The target is the energy transducer TonB from Micrococcales.

Target sequence: MVSGSDTGPAPAPRALEARLVPTLPPAARPAPSTGPGHTRPPTLEQRLLARRRATLAAERAARAAEPPRETAPMPDPTPVCCALALAATEALRGTRSVAQLARWVSPQVFEQLAARTALTVRVLGRTAATRRPEILRVRVCRLGEHIAEAAVVVDDGTRVRAIALRLEMWRGAWRAVAFEIG

Starting minibinder: MEDLEDIWMDAAEEAFEFLSSGDGDNPDVFREILERYVERLRGRAENSIAKSTLFVFYGVARDNEEVKEVLLDVLEENSDAFGEHRREFKRLFQ

Predicted structure:
Amino acid sequence: MVSGSDTGPAPAPRALEARLVPTLPPAARPAPSTGPGHTRPPTLEQRLLARRRATLAAERAARAAEPPRETAPMPDPTPVCCALALAATEALRGTRSVAQLARWVSPQVFEQLAARTALTVRVLGRTAATRRPEILRVRVCRLGEHIAEAAVVVDDGTRVRAIALRLEMWRGAWRAVAFEIG
Amino acid sequence: MEDLEDIWMDAAEEAFEFLSSGDGDNPDVFREILERYVERLRGRAENSIAKSTLFVFYGVARDNEEVKEVLLDVLEENSDAFGEHRREFKRLFQ
Repeated sequence: MVSGSDTGPAPAPRALEARLVPTLPPAARPAPSTGPGHTRPPTLEQRLLARRRATLAAERAARAAEPPRETAPMPDPTPVCCALALAATEALRGTRSVAQLARWVSPQVFEQLAARTALTVRVLGRTAATRRPEILRVRVCRLGEHIAEAAVVVDDGTRVRAIALRLEMWRGAWRAVAFEIG
Repeated sequence: MEDLEDIWMDAAEEAFEFLSSGDGDNPDVFREILERYVERLRGRAENSIAKSTLFVFYGVARDNEEVKEVLLDVLEENSDAFGEHRREFKRLFQ
């Protein structure tokens, strides 16, 4: 029995993606600024990720297509998850251009983020950041050679936010194809 | 016809590089970039991926007045295909 998460019970129901994402502290995870805190992702977000995955998989088959065997071993998605979570938090506070997130996301996720950041800044103004956002926890579960899911807990300087991601590998780079932030 | 997702990926990387390069407020560089993507998207401006691609350049322009004017000028010069996008971005800038 692996007691890798803060939960006492055995594995989450989604073994591949750390089902229910009980906190499994990854063995010796070298996540730099991530603290050991843990927050469970909501189940609604899982359903949304599944719907987007099906849509993108159909379109992806026409473009990136290739056997991963010629490429180097697939890179760890954890750095992209952390970078995107921090950058999205900064964009939601108005301190980062949302355009800098485009390289880590699908067009659909970008449209979601662009709209959300524009609305947030217009309604609430730019947040006077008291300090930089900080990763408290990241958990990544590889679901296949080109698919991962992640949960990231970020302290945005005023409160703790939970971010749920689904990533797909496209042309050698991880891109978030679903993004939810609580 | 060129794959819209390839255009998206190129635009996303190019916008990141523009903002990171020290030329991230240079209107002549931005115009050269934007004009290439307007031509690559011509005829498909209503597609959702094309709209998202133009939103990347809106995102670049949102905080830069010189680049904002370039975005609006280029879309007006191409208003037969992109006039609706120009009107939307002009409203969003306000």

All structures and binding outcomes described here are computed predictions, not measurements.

The starting design serves as the first reference. The first candidate puts alanine in place of Ser52, a residue in the binder's third helix that rests on the target's Pro107 and hydrogen-bonds to its backbone. By the score, it is far inferior. No reliable binding pose emerges, and since alanine lacks only serine's hydroxyl, the hydrogen bond is probably important.

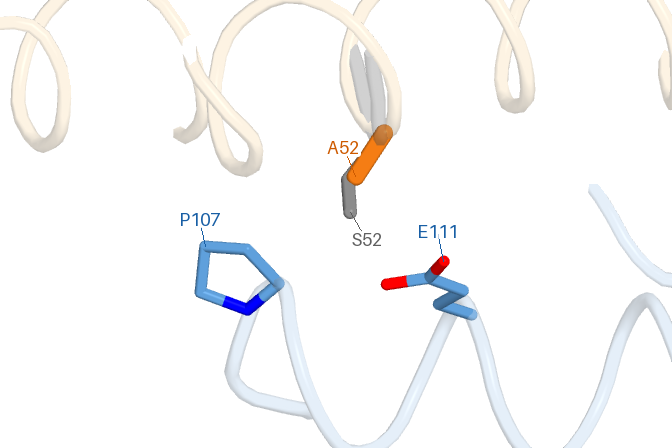
Alanine (orange) in place of Ser52 (gray), overlaid on the reference pose beside the target's Pro107 and Glu111 (blue). These views use one predicted model apiece and draw its polar contacts as dashes; the description keeps to bonds found in a majority of the models.

Next comes asparagine in place of Leu19, which lies in the binder's first helix against the target's Gln100. This candidate is far inferior by the score, and its position on the target is uncertain. The small polar amide may be unable to reproduce leucine's packing.

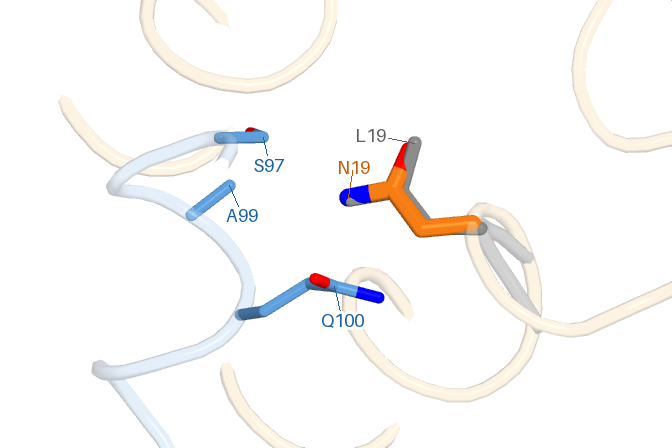
Asparagine in place of Leu19, overlaid on the reference pose near TonB's Ser97, Ala99 and Gln100.

Two changes arrive together: methionine in place of Trp8 and leucine in place of Ile49. Trp8, in the first helix, contacts TonB's Ala102, Val105, Ser106, Pro107 and Phe110 and hydrogen-bonds to the Val105 backbone, while Ile49, in the third, touches Pro107. The pair is inferior by the score. The binder adopts a different pose, with Met8 on the target's Ala151 and Ala162 and Leu49 on Ala162, suggesting that the original site has lost an anchor.

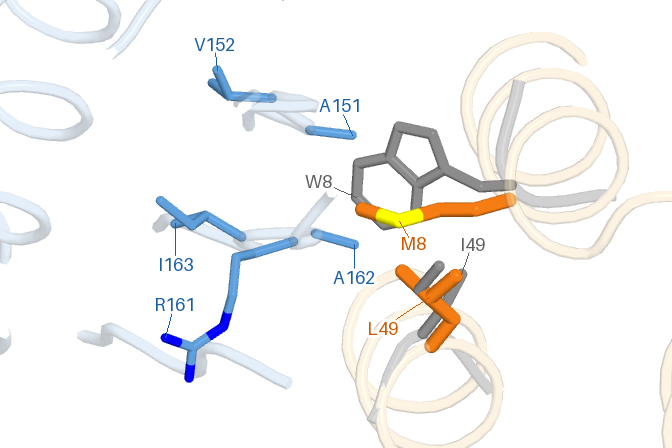
Methionine in place of Trp8 and leucine in place of Ile49, near TonB's Ala151 and Ala162.

Another candidate has tyrosine in place of Ala12, a first-helix residue whose methyl group meets the target's Ala102. The score rates it far inferior. No dependable pose is predicted, perhaps because a large ring cannot fit where the two proteins approach so closely.

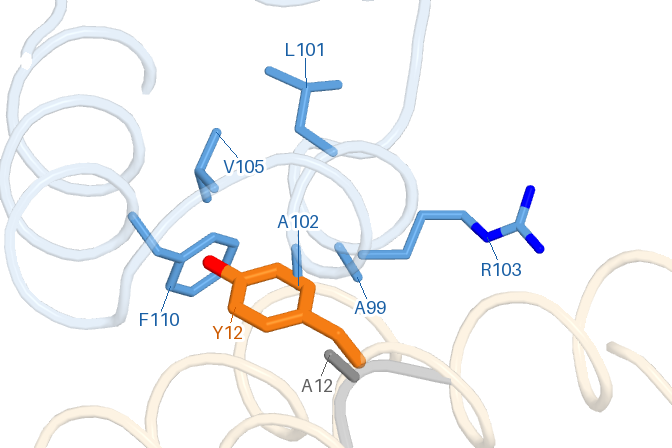
Tyrosine in place of Ala12, overlaid on the reference pose near TonB's Ala99, Ala102 and Arg103.

Glutamine in place of Trp8 is combined with methionine in place of Gly59. The tryptophan covers the target patch around Pro107, and the glycine, in the third helix, makes a backbone hydrogen bond to TonB's Ser97. The result is far inferior by the score, with no convincing placement of the binder. Losing the ring, adding bulk at the glycine, or both could be responsible.

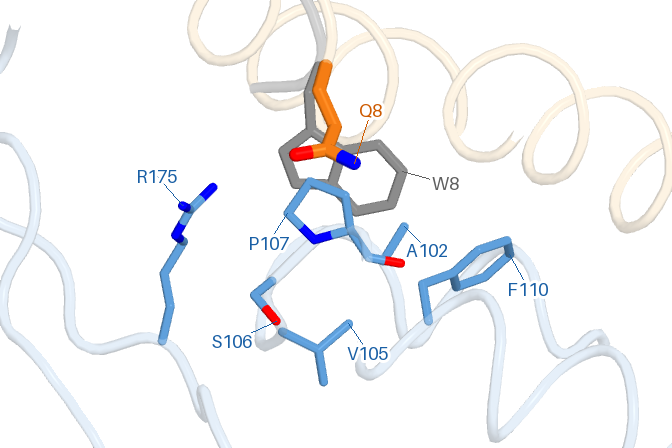
Glutamine in place of Trp8, overlaid on the reference pose near TonB's Val105, Pro107 and Phe110.

The next candidate carries alanine in place of Asp3, a loop residue with no persistent target contact, and glutamine in place of Leu19, which touches TonB's Gln100. It is about level with the reference by the score and is not kept. The pose shifts, and Gln19 hydrogen-bonds to the target's Ser97. Being longer than asparagine, glutamine may reach a partner that offsets the lost packing, although the change at position 3 could also contribute.

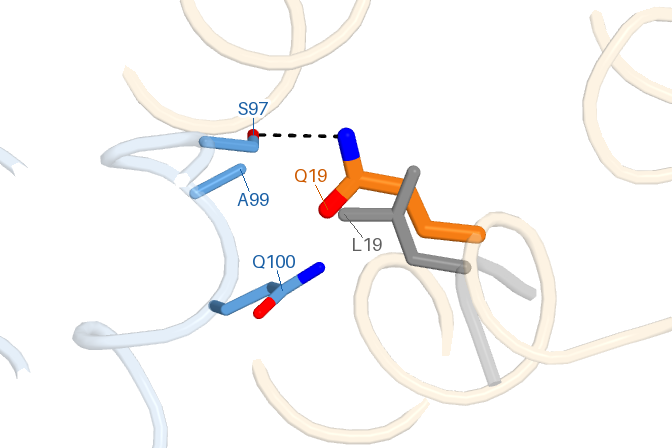
Glutamine in place of Leu19, with TonB's Ser97, Ala99 and Gln100.

Histidine in place of Leu19 alters the same contact with the target's Gln100. By the score this is far inferior, and no trustworthy pose results. The rigid polar ring may offer neither leucine's packing nor glutamine's flexible reach.

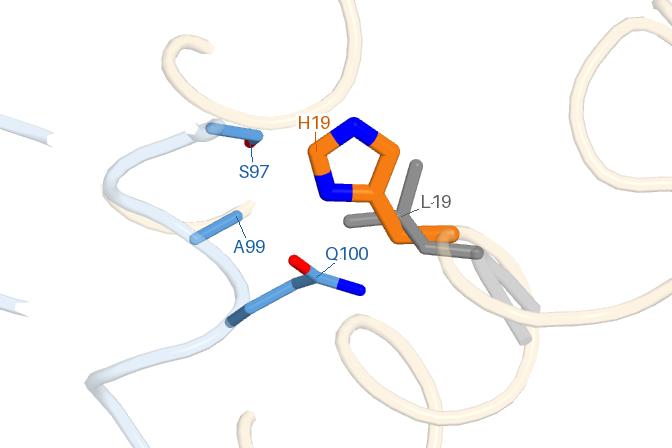
Histidine in place of Leu19, overlaid on the reference pose near TonB's Ser97, Ala99 and Gln100.

In the third helix, lysine in place of Ser48 accompanies phenylalanine in place of Tyr58. Neither original residue touches the target consistently. This candidate is superior by the score, and both changes pass into the reference. In a shifted pose, Lys48 only grazes TonB's Gln108 and Phe58 has no lasting contact. The binder's Phe55 leaves the target's Phe110, and its Arg62 loses a hydrogen bond to the target's Thr117. These contacts do not explain the gain.

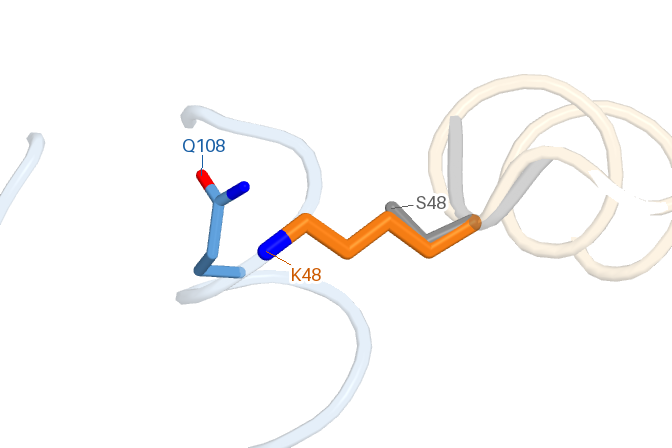
Lysine in place of Ser48, beside TonB's Gln108.

The first helix then receives tyrosine in place of Met9 and aspartate in place of Ser20. Met9 lies against the target's Trp170, Arg171 and Arg175, and Ser20 against its Pro25. The combination proves inferior by the score. Tyr9 keeps methionine's partners and adds a hydrogen bond to Arg175, while Asp20 makes no stable contact. The pose shifts, and despite new packing by the binder's Phe55 and Val60, its Phe16 and Val56 lose contacts and Trp8 loses its bond to TonB's Val105. Those losses may outweigh the gains.

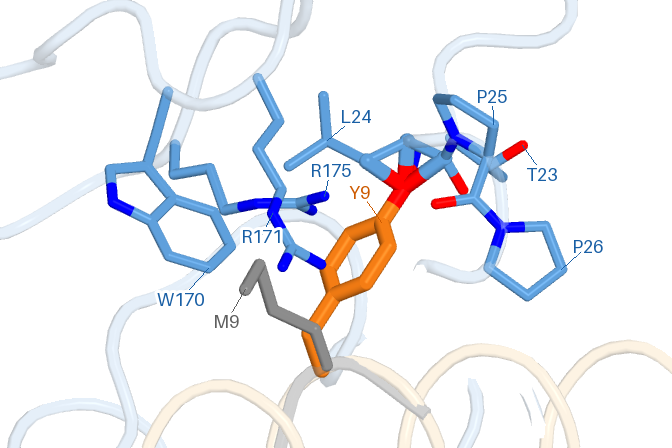
Tyrosine in place of Met9, near TonB's Pro25, Trp170, Arg171 and Arg175.

Leucine in place of Trp8 is paired with glutamate in place of Met9, altering neighbours that cover the target's Pro107 and Trp170 patches, respectively. The score places this candidate far below the reference. No clear pose is found. Leucine's side chain cannot donate a hydrogen bond, and glutamate puts charge where a nonpolar chain packed, so either could be at fault.

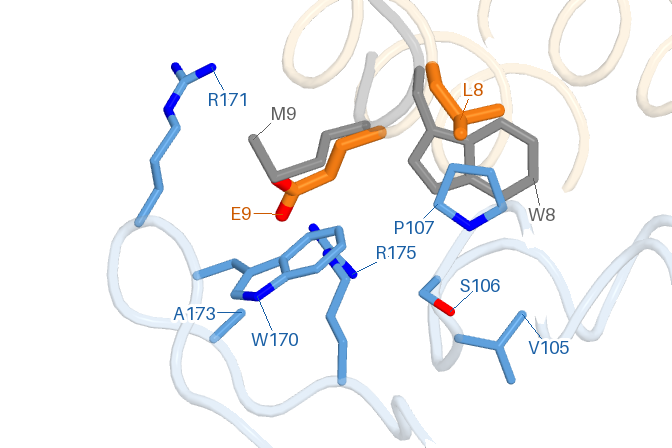
Leucine in place of Trp8 and glutamate in place of Met9, overlaid on the reference pose near TonB's Pro107, Trp170 and Arg175.

Now tyrosine in place of Trp8 comes with serine in place of Phe16. Trp8 bonds to the target's Val105 backbone and packs around Pro107, while Phe16, further along the first helix, touches TonB's Pro25, Gln100, Arg103 and Trp104. Far superior by the score, this candidate becomes the reference. Tyr8 hydrogen-bonds to the backbones of both Ala102 and Val105 on the target and sits against Ala102, Pro107 and Phe110, whereas Ser16 merely brushes Arg103. As the pose shifts, the binder's Asp3 and Glu5 form salt bridges with TonB's Arg171 and Arg175, and Met9 trades those arginines for Arg103. A ring whose hydroxyl can both donate and accept hydrogen bonds plausibly suits this exposed backbone, though the smaller residue at position 16 may share the credit.

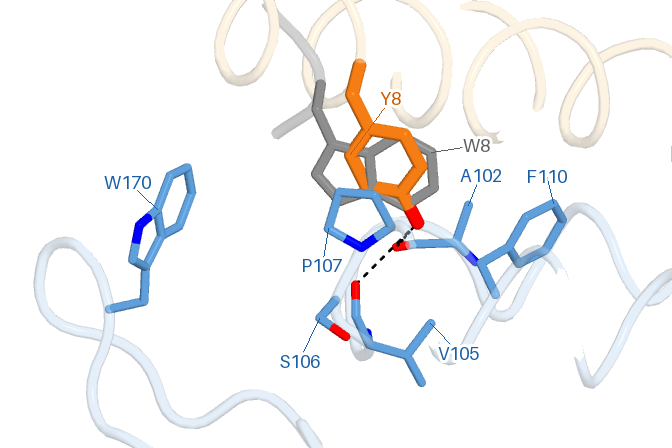
Tyrosine in place of Trp8, with TonB's Ala102, Val105, Pro107 and Phe110.

Tyrosine in place of Ala12 is tried on this reference, where the alanine meets the target's Ala102 and Arg103. It is far inferior by the score. Tyr12 retains both partners and also reaches TonB's Gln100, but its bulk probably keeps the helix from seating well.

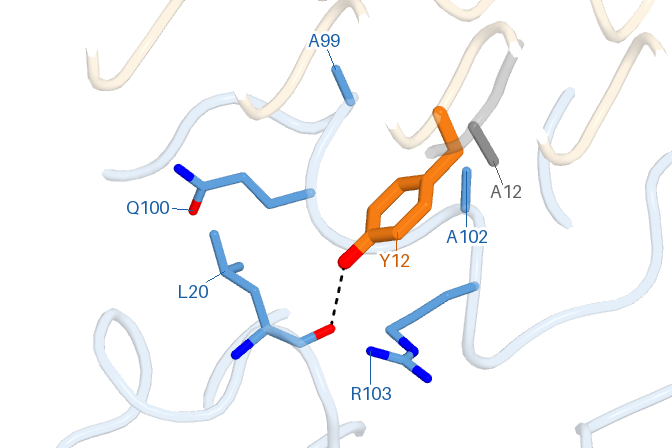
Tyrosine in place of Ala12, with TonB's Gln100, Ala102 and Arg103.

The following candidate has methionine in place of Tyr8, which bonds to the target's Ala102 and Val105, and valine in place of Gly59, which bonds to its Ser97. By the score, the pair is far inferior. Met8 touches only TonB's Pro107, and Val59 meets its Val98, Ala99 and Phe110. The binder shifts, gaining some contacts elsewhere but losing the Ile49 packing and Ser52 hydrogen bond at Pro107. A loosened hold around that proline is a likely cause.

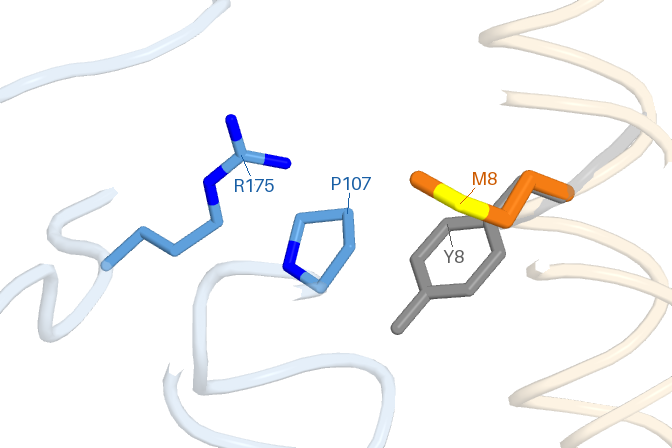
Methionine in place of Tyr8, near TonB's Pro107 and Arg175.

Phenylalanine in place of Tyr8 is joined by leucine in place of Ile49. Both original residues touch the target's Pro107, and the tyrosine also bonds to the nearby backbone. This candidate comes out far inferior by the score. Both new residues keep the same packing partners, but the hydrogen bonds at position 8 vanish, the pose shifts, and Gly59 loses its bond to TonB's Ser97. This points to the tyrosine hydroxyl, although an effect of Leu49 cannot be excluded.

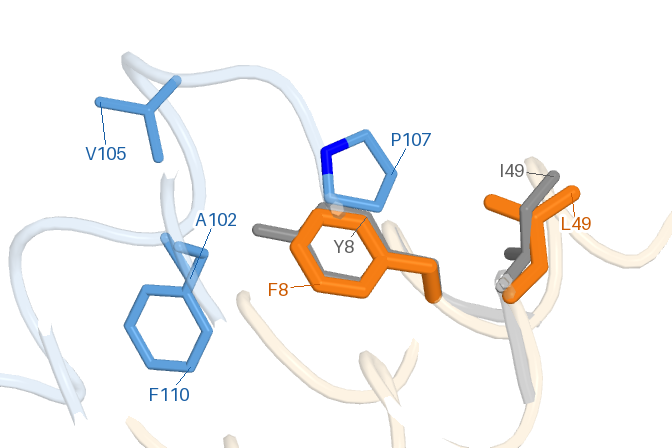
Phenylalanine in place of Tyr8 and leucine in place of Ile49, near TonB's Ala102, Val105, Pro107 and Phe110.

Valine in place of Ala12 is tested with histidine in place of Gln94. The alanine rests on the target's Ala102 and Arg103, and the glutamine, at the binder's C-terminus, lightly touches its Arg122. The score marks the result as far inferior. Both positions keep their partners, yet the pose shifts, and although Ser16 gains a hydrogen bond to TonB's Arg103, Tyr8 loses its bonds to the target backbone. The branched valine may wedge the first helix away.

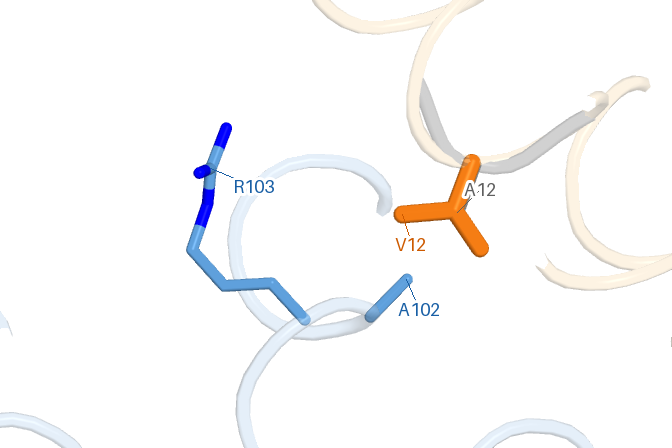
Valine in place of Ala12, beside TonB's Ala102 and Arg103.

Next is methionine in place of Arg62, a third-helix residue lying against the target's Ala118. The candidate is superior by the score and becomes the reference. Met62 nestles among TonB's Val98, Thr117 and Ala118 and makes a backbone hydrogen bond to Arg126. The binder's Leu92 gains a backbone bond to the target's Arg122, while Phe55 and Gly59 lose their links to TonB's Ala114 and Ser97. A flexible, uncharged chain probably suits this largely nonpolar patch with arginines nearby.

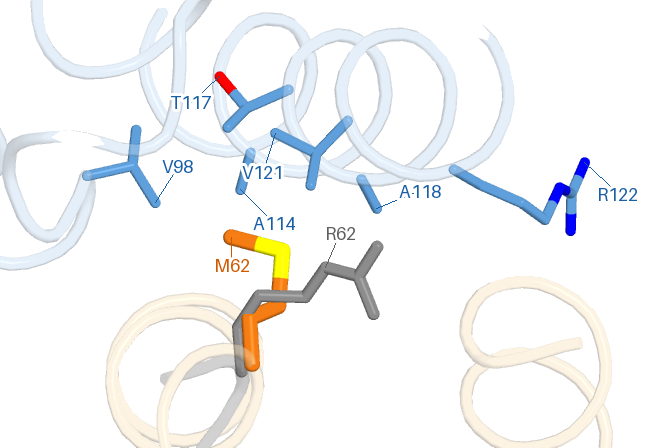
Methionine in place of Arg62, with TonB's Val98, Thr117 and Ala118.

Aspartate in place of Gln94 alters a residue whose backbone now hydrogen-bonds to the target's Arg122. The score is essentially unchanged, so the reference stands. Asp94 makes only glancing contact with Arg122, and the added negative charge appears to bring no benefit.

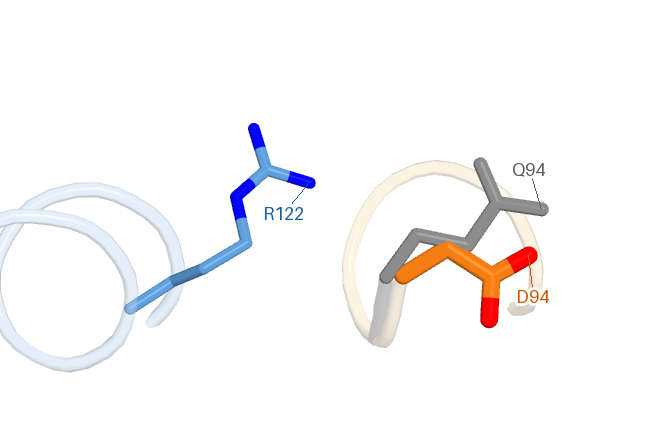
Aspartate in place of Gln94, beside TonB's Arg122.

The best design overall carries tyrosine in place of Trp8, serine in place of Phe16, lysine in place of Ser48, phenylalanine in place of Tyr58 and methionine in place of Arg62. It is far superior to the start by the score, and its interface is predicted with confidence.

Final sequence: MEDLEDIYMDAAEEASEFLSSGDGDNPDVFREILERYVERLRGRAENKIAKSTLFVFFGVAMDNEEVKEVLLDVLEENSDAFGEHRREFKRLFQ

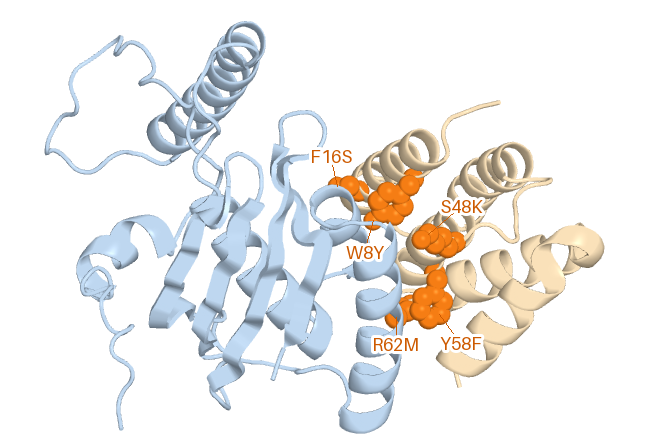
The final complex, with TonB in pale blue, the binder in pale orange and the changed side chains as orange spheres.

The predictions favor a binder whose first and third helices close around TonB's Ala102, Pro107 and Phe110. At binder position 8 they prefer an aromatic ring that can hydrogen-bond to the target backbone, with tyrosine, accompanied by serine at 16, faring best. They also favor a small alanine at 12, a serine hydroxyl at 52 and a nonpolar methionine at 62. The binder's Met9, Ile49, Phe55, Val56 and Phe58 supply further modelled packing. Around this core, its Asp3, Glu5, Asp6 and Asp63 pair with target arginines, its Lys51 pairs with TonB's Glu111, and its C-terminal backbone engages TonB's Arg122.

Predicted binding suffers with added bulk at position 12, loss of the hydroxyl at 52 and, in the starting design, asparagine or histidine at 19. Judging only from paired changes, the predictions also argue against giving up either the ring or the hydrogen bonding at position 8, enlarging Gly59, or replacing Met9 or Ile49 with the residues tried here.